Side-chain swaps in a minibinder against an FAD-dependent oxidoreductase

The starting design is a 65-residue minibinder that lays a strand, a loop and a helix against an FAD-dependent oxidoreductase from Actinomadura sp. CNU-125. All structures and effects described here come from computation, and none from experiment.

The target, possibly one domain of the enzyme: MSTDTGPQDAATGPNGCCGVSACCTDAEQPLESGVTAHQAKTDAGCGCVTGKDDGQGLPVVVIGAGPVGLATAAHLAERGLDFLVLEAGDQVGAAVRQWGHVRLFSPWRYDTDAAARRLLQATGWVLPDPDHLPTGAELVDGYLVPLSRVSALDGRVRTRTRVLAVTRRGVDATRTIGRDERPLLVRVREADGTVRDIDARAVIDASGTWGNANP

The starting binder: SGVEIIDVAVREKNPAGEMVTYRARITVNKARKMIRLEIITPEYTTSLLKAKMDKAMEALEEIQQ

The two are predicted to dock like this:
């Protein structure tokens, strides 16, 4: 448990965990005294957590970076759990922004998550007028975007990343008895059209109804 | 392989002073290590979000055992 405060690790930490070239680039940390020896019993070469078949060291993947998804990330962050939020749209709150002109029926004090507020307030963010009813655009710009940038979440929210499927890691099921302990594979399409898989220990699908401003 | 559905409801006044029941659902598939979070009512409240998140985190802990 390096630091539970997260400001150093979240700000520069396992951004885009595996598959990010920055991970490999940052492996130059041999300049740090002694710490680099620890990277490696794994020989991964980039400092990412090694992918074990049982899901140890893998993130919880959260699908959707709307209010529910980012609240989930805040709760995971406060528990010291590793996570990655995947958002299909160009920015956090993309679904909410589709109805950005619509005023919510609930004021700011109802619309913001308690864990999210704790993380935000540590940055000097101020809760908007608690009794004001925000529009969708106000909720995104005044809350969701700042939340996505707190050190505990920064670099752990990937936009333009569409989840295509969630499966188990390829399995010959010949001898597996009992609960299946293998990690999940979250198949995504990235902004450049690349399809790849992300290993996850669990998936929380938070891509629900926030995409529609229904009556 | 059980799929568990957890319904969460809170009843509180909306800004107009009316008592409203706010509802959410957590669907847990332990075998697949998946949790789905849904808000059923169109309105959003801190109390509903808290209750949903508390249940979601409990479910996540059970999946990881």
């Amino acid at each position: 448990m390096s630091t539970d405060t997260g400001p150093q690790d979240a700000a520069t930490g396992p951004n885009g965990c595996c598959g990010v070239s920055a991970c490999c680039t940052d492996a130059e940390q041999p300049l740090e005294s002694g710490v680099t020896a620890h990277q490696a019993k794994t020989d991964a070469g980039c400092g990412c957590v090694t992918g074990k078949d049982d899901g140890q060291g893998l993130p919880v993947v959260v699908i959707g970076a709307g209010p529910v998804g980012l609240a989930t990330a805040a709760h995971l962050a406060e528990r010291g759990l590793d996570f990655l939020v995947l958002e299909a749209g160009d920015q956090v709150g993309a679904a909410v922004r589709q109805w950005g002109h619509v005023r919510l029926f609930s004021p700011w004090r109802y619309d913001t998550d308690a864990a999210a507020r704790r993380l935000l307030q540590a940055t000097g963010w101020v809760l908007p007028d608690p009794d004001h009813l925000p529009t969708g655009a106000e909720l995104v710009d005044g809350y969701l975007v700042p939340l996505s940038r707190v050190s505990a979440l920064d670099g752990r929210v990937r936009t333009r990343t569409r989840v295509l499927a969630v499966t188990r890691r390829g399995v010959d099921a010949t001898r597996t008895i009992g609960r299946d302990e293998r990690p999940l594979l979250v198949r995504v399409r990235e902004a450049d059209g690349t399809v790849r898989d992300i290993d996850a220990r669990a998936v929380i699908d938070a891509s629900g109804t926030w995409g529609n401003a229904n009556p | 392989s059980g799929v568990e559905i957890i319904d969460v409801a809170v009843r509180e006044k909306n800004p107009a002073g009316e008592m409203v029941t706010y509802r959410a659902r957590i669907t847990v598939n332990k075998a697949r290590k998946m949790i789905r979070l849904e808000i059923i009512t169109p309105e959003y409240t801190t109390s509903l979000l808290k209750a949903k998140m508390d249940k979601a985190m409990e479910a996540l802990e059970e999946i990881q055992q």

The binder's third strand pairs with the target's V203 and D205 through backbone hydrogen bonds from K33, I35 and L37. In the following loop, E43, Y44 and T45 meet the target's F105, W210 and Y110, respectively. The binder's helix then sets M53 and M57 against the target helix running through A71 and R79. Each mutant is compared with the parent, meaning the best design so far.

What does I35->Y do in the binder's third strand? The modelled interface deteriorates. Tyrosine keeps the backbone bonds to the target's V203 and D205 and still lies against I204. A few contacts appear elsewhere, but the binder's K33, M34 and M53 lose touch with L184, V203 and A71, respectively, suggesting that the bulky ring shifts the fit.

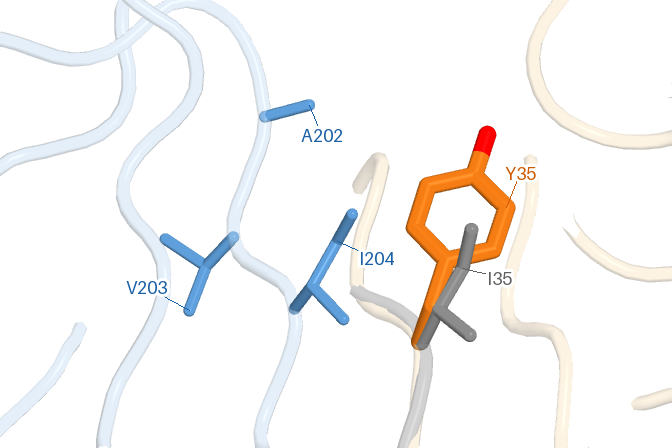
I35->Y beside the target's A202, V203 and I204, with the old side chain gray, the new one orange and target residues blue. Throughout, dashed lines are the polar contacts of just the one model drawn; some don't hold up in repeat predictions, and the text doesn't count them.

How does Q65->D affect the binder's tail? The predicted effect is neutral. Neither side chain holds a lasting contact with the target, so the added charge appears to matter little.

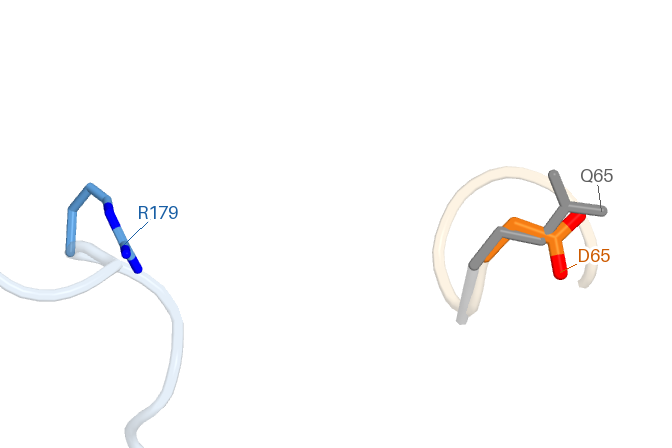
Q65->D with the target's R179.

What follows from P15->T in a binder loop? The modelled interface stays much the same. Proline only grazes the target's F105 and threonine has no regular partner, so there seems little to lose.

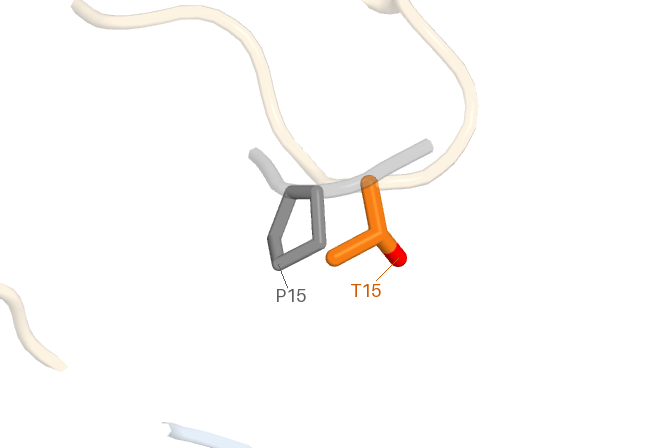
P15->T, with the old binder laid onto the new pose and no target residue near enough to draw.

What about I26->V in the binder's second strand? The predicted effect is positive, and this mutant becomes the parent. Neither residue engages the target, but the binder's Y44 gains a contact with D111. Removing one carbon may let the binder settle differently, though that is an inference.

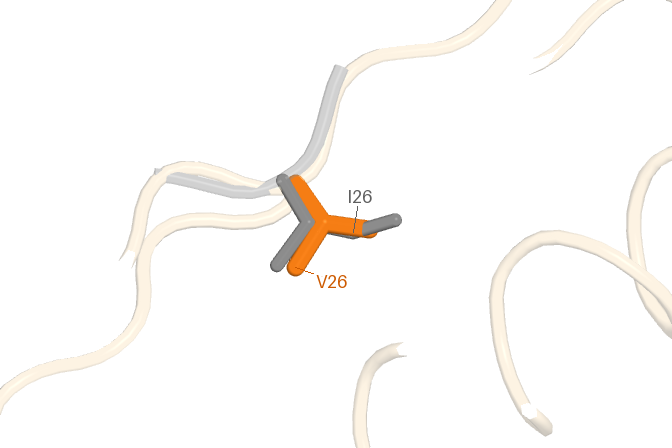
I26->V, with no target residue near enough to draw.

How does the first strand respond to E12->I? The modelled interface deteriorates sharply. Neither residue has a consistent target partner, yet the binder's Y44 loses W210, T45 loses Y110, and Q65 loses a backbone hydrogen bond that the parent makes to R179. Replacing a charged side chain with a branched, greasy one may disturb the contact loop indirectly.

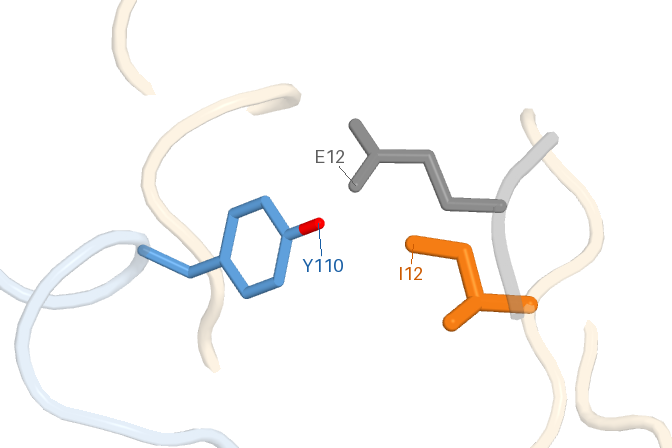
E12->I with the target's Y110.

What happens when K33->E reverses a charge in the third strand? The predicted effect is strongly negative. Lysine sits near the like-charged R168 of the target, and glutamate turns that into a salt bridge. However, it gives up lysine's packing against R168 and L184, and the binder's Q65 bond is lost too. The long hydrocarbon stem of lysine may matter more than charge pairing, and the target's nearby D180 and E181 may disfavor an acid.

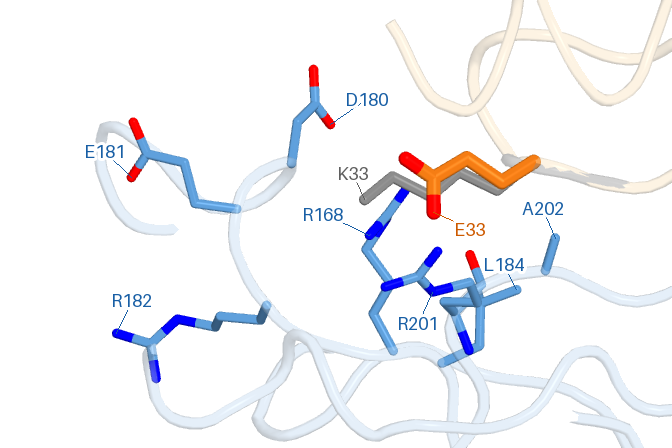
K33->E among the target's R168, D180, E181, L184 and A202.

Does L49->I matter in the binder's helix? The modelled interface deteriorates. Leucine brushes the target's T112 and D113, while isoleucine brushes Y110 and D113. Such faint contacts explain little, but isoleucine branches close to the backbone and generally suits a helix less well.

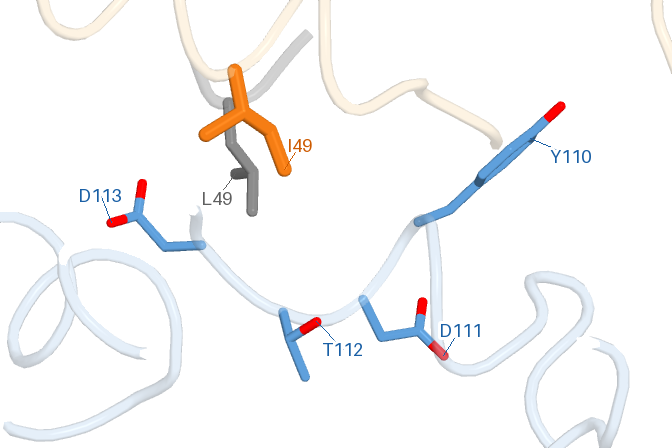
L49->I with the target's Y110, D111, T112 and D113.

What comes of Y44->F in the contact loop? There is no appreciable predicted effect. Phenylalanine keeps the contacts with the target's D111 and W210 and adds Y110, so the ring seems sufficient without its hydroxyl. The binder's Q65 bond disappears here as well, which makes it a poor explanation for setbacks in other mutants.

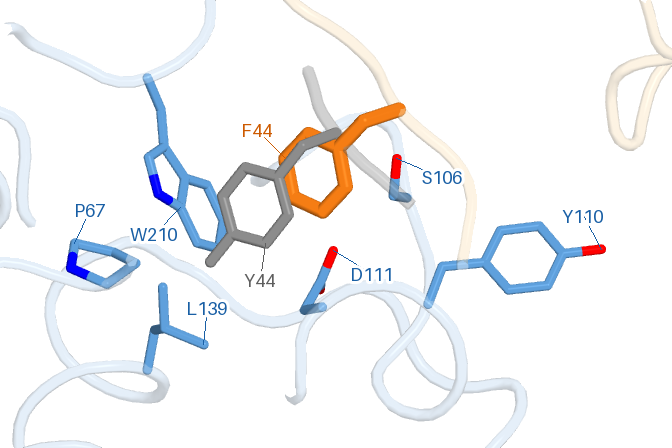
Y44->F with the target's Y110, D111 and W210.

How does the helix take M57->Q? The predicted effect is severely negative. Methionine rests against the target's H75, L76 and R79, whereas the mutant cannot be placed on the target with any certainty. Glutamine is similar in length, so its polar amide is the likely problem in a spot suited to a flexible, hydrophobic side chain.

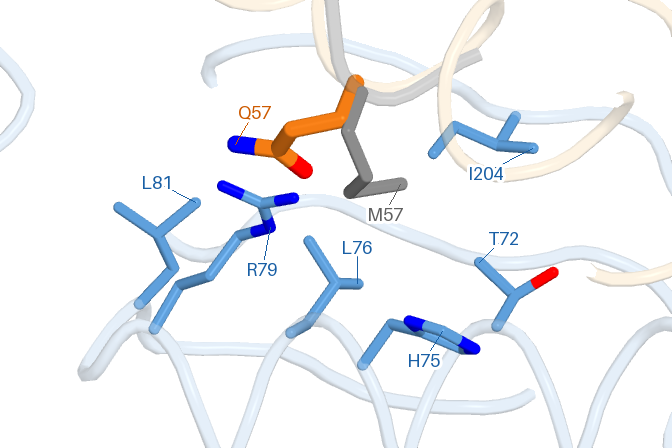
M57->Q with the target's H75, L76 and R79.

And E43->D, which shortens an acid in the binder's loop? The modelled interface is essentially unchanged. Both residues lie against the target's F105, so the extra reach of glutamate appears unnecessary.

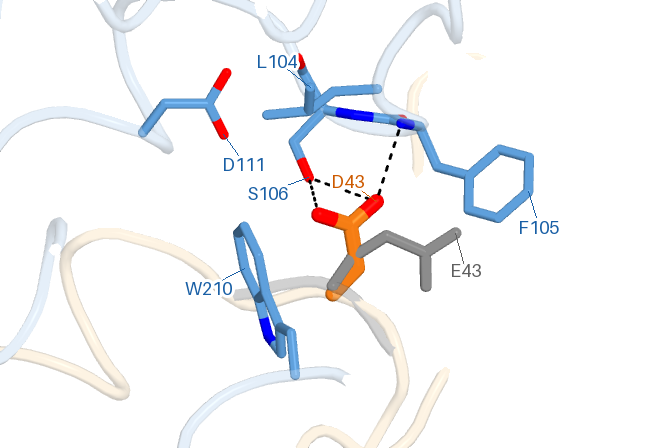
E43->D with the target's F105 and S106.

What does P42->F do next door? The modelled interface deteriorates greatly. Proline lightly touches the target's W210, phenylalanine only skims F105, and the binder's Y44 loses D111. The large ring finds little to hold, while proline's rigidity may have been shaping the loop.

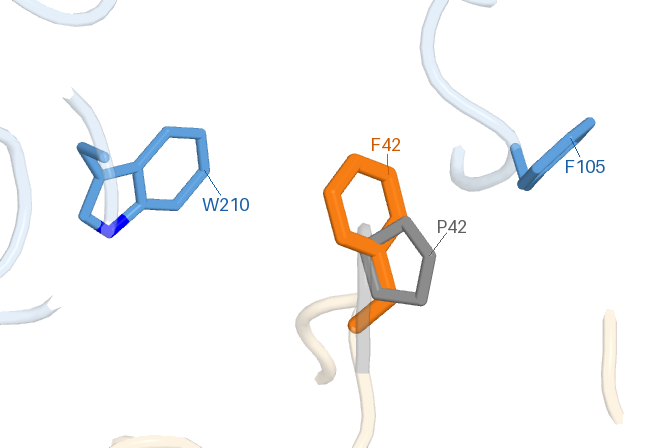
P42->F with the target's F105 and W210.

How does L60->I fare late in the binder's helix? Its predicted effect is negative. Isoleucine keeps the contact with the target's V60 and adds I204, while the binder's Q65 bond is lost. The contacts give no clear reason, but as at position 49, branching near the backbone may strain the helix.

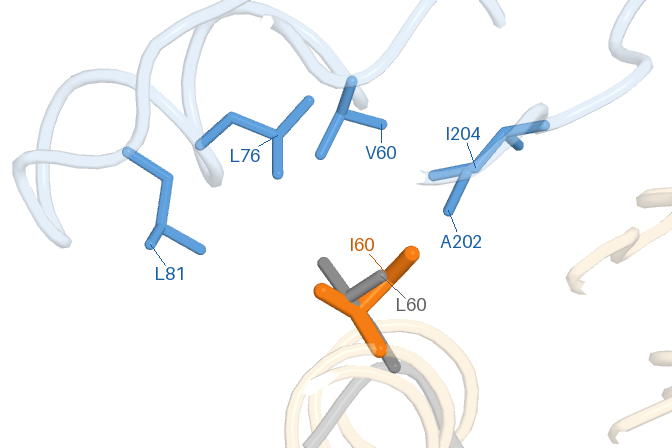
L60->I with the target's V60 and I204.

What is the result of K50->S in the same helix? The modelled interface improves, and the swap joins I26->V in the parent. Lysine has no settled contact, and serine just reaches the target's A114. That touch alone explains little, though shedding a long positive side chain may ease the approach to a target helix that also carries R117.

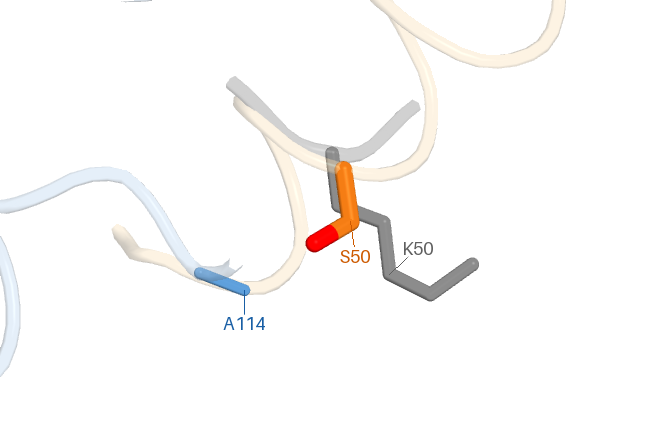
K50->S with the target's A114.

What if T45->E puts a charge just before the binder's helix? The predicted effect is strongly negative. Threonine lies against the target's Y110, whereas glutamate only grazes P67 and V68. The pose shifts: the binder's T46 and L49 find new partners, but K13, P15 and I39 lose the contacts that this parent makes with Y110, P107 and W210. A small, uncharged residue seems to seat this region better.

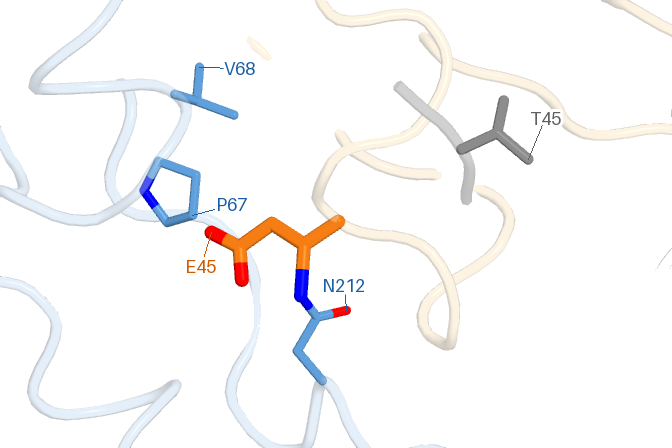
T45->E with the target's P67, V68 and N212, the old binder laid onto the new pose.

Does R36->K make a difference in the third strand? The modelled interface holds about level. Lysine still lies against the target's D205 but drops arginine's salt bridge, and the binder's I39 loses W210. The salt bridge therefore seems dispensable, at least with another long, basic residue in place.

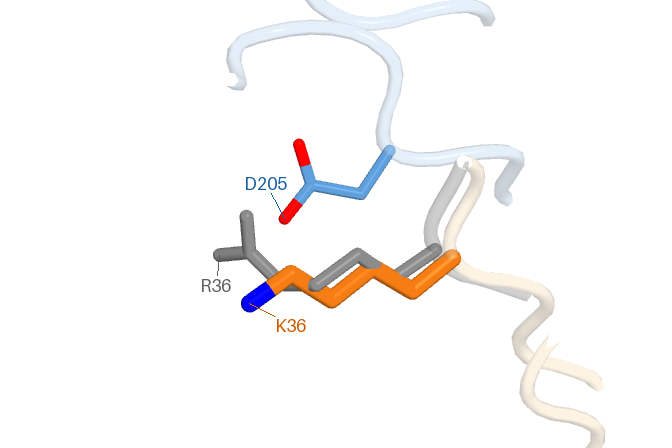
R36->K with the target's D205.

What does K52->M bring to the binder's helix? The modelled interface improves greatly, and the swap is kept. Lysine hardly reaches the target's V68, while methionine nestles against it. The binder's E12 also gains Y110, and T46 gains A114. An uncharged, flexible side chain plausibly covers this hydrophobic patch without the cost of burying a charge.

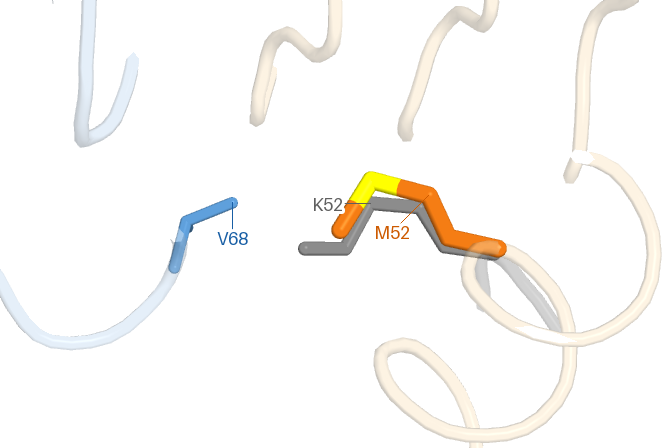
K52->M with the target's V68.

The best design overall carries I26->V, K50->S and K52->M. Its interface is predicted with confidence and is much improved over the start.

Its sequence: SGVEIIDVAVREKNPAGEMVTYRARVTVNKARKMIRLEIITPEYTTSLLSAMMDKAMEALEEIQQ

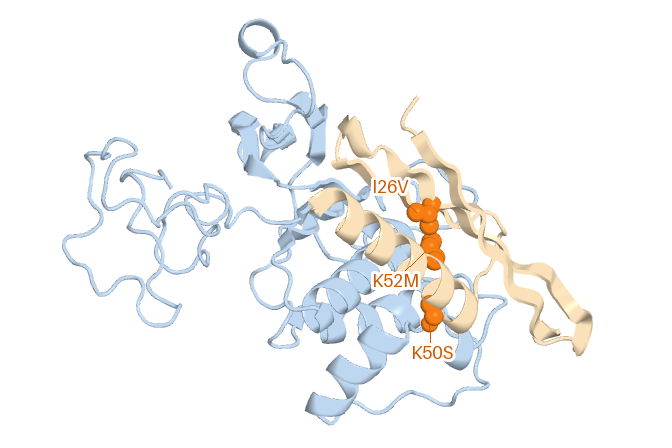
The final complex, with the target pale blue, the binder pale orange and the changed side chains as orange spheres.

So what does this target want from a binder? The predictions favor a strand paired with the target's V203 and D205, with isoleucine over tyrosine at binder position 35 and lysine over glutamate at 33. Either arginine or lysine serves at 36. They also favor hydrophobic cover for the target's helix: the binder's L37, I39 and M52 on V68, M53 on A71, T72 and H75, and M57 on L76 and R79.

In and beside the binder's contact loop, the predictions favor proline at 42, an aromatic ring at 44 against W210, and threonine at 45 against Y110, with T46 hydrogen bonding to the target's backbone. Either acid serves at 43. At the margins or away from the interface, they favor keeping E12 and using the smaller V26 and S50.

The swaps predicted to do harm include a polar amide at binder position 57, glutamate at 33 or 45, a bulky ring at 35 or 42, and isoleucine at 12 or in place of the helical leucines at 49 and 60. A new salt bridge or an extra contact does not by itself make the modelled interface better.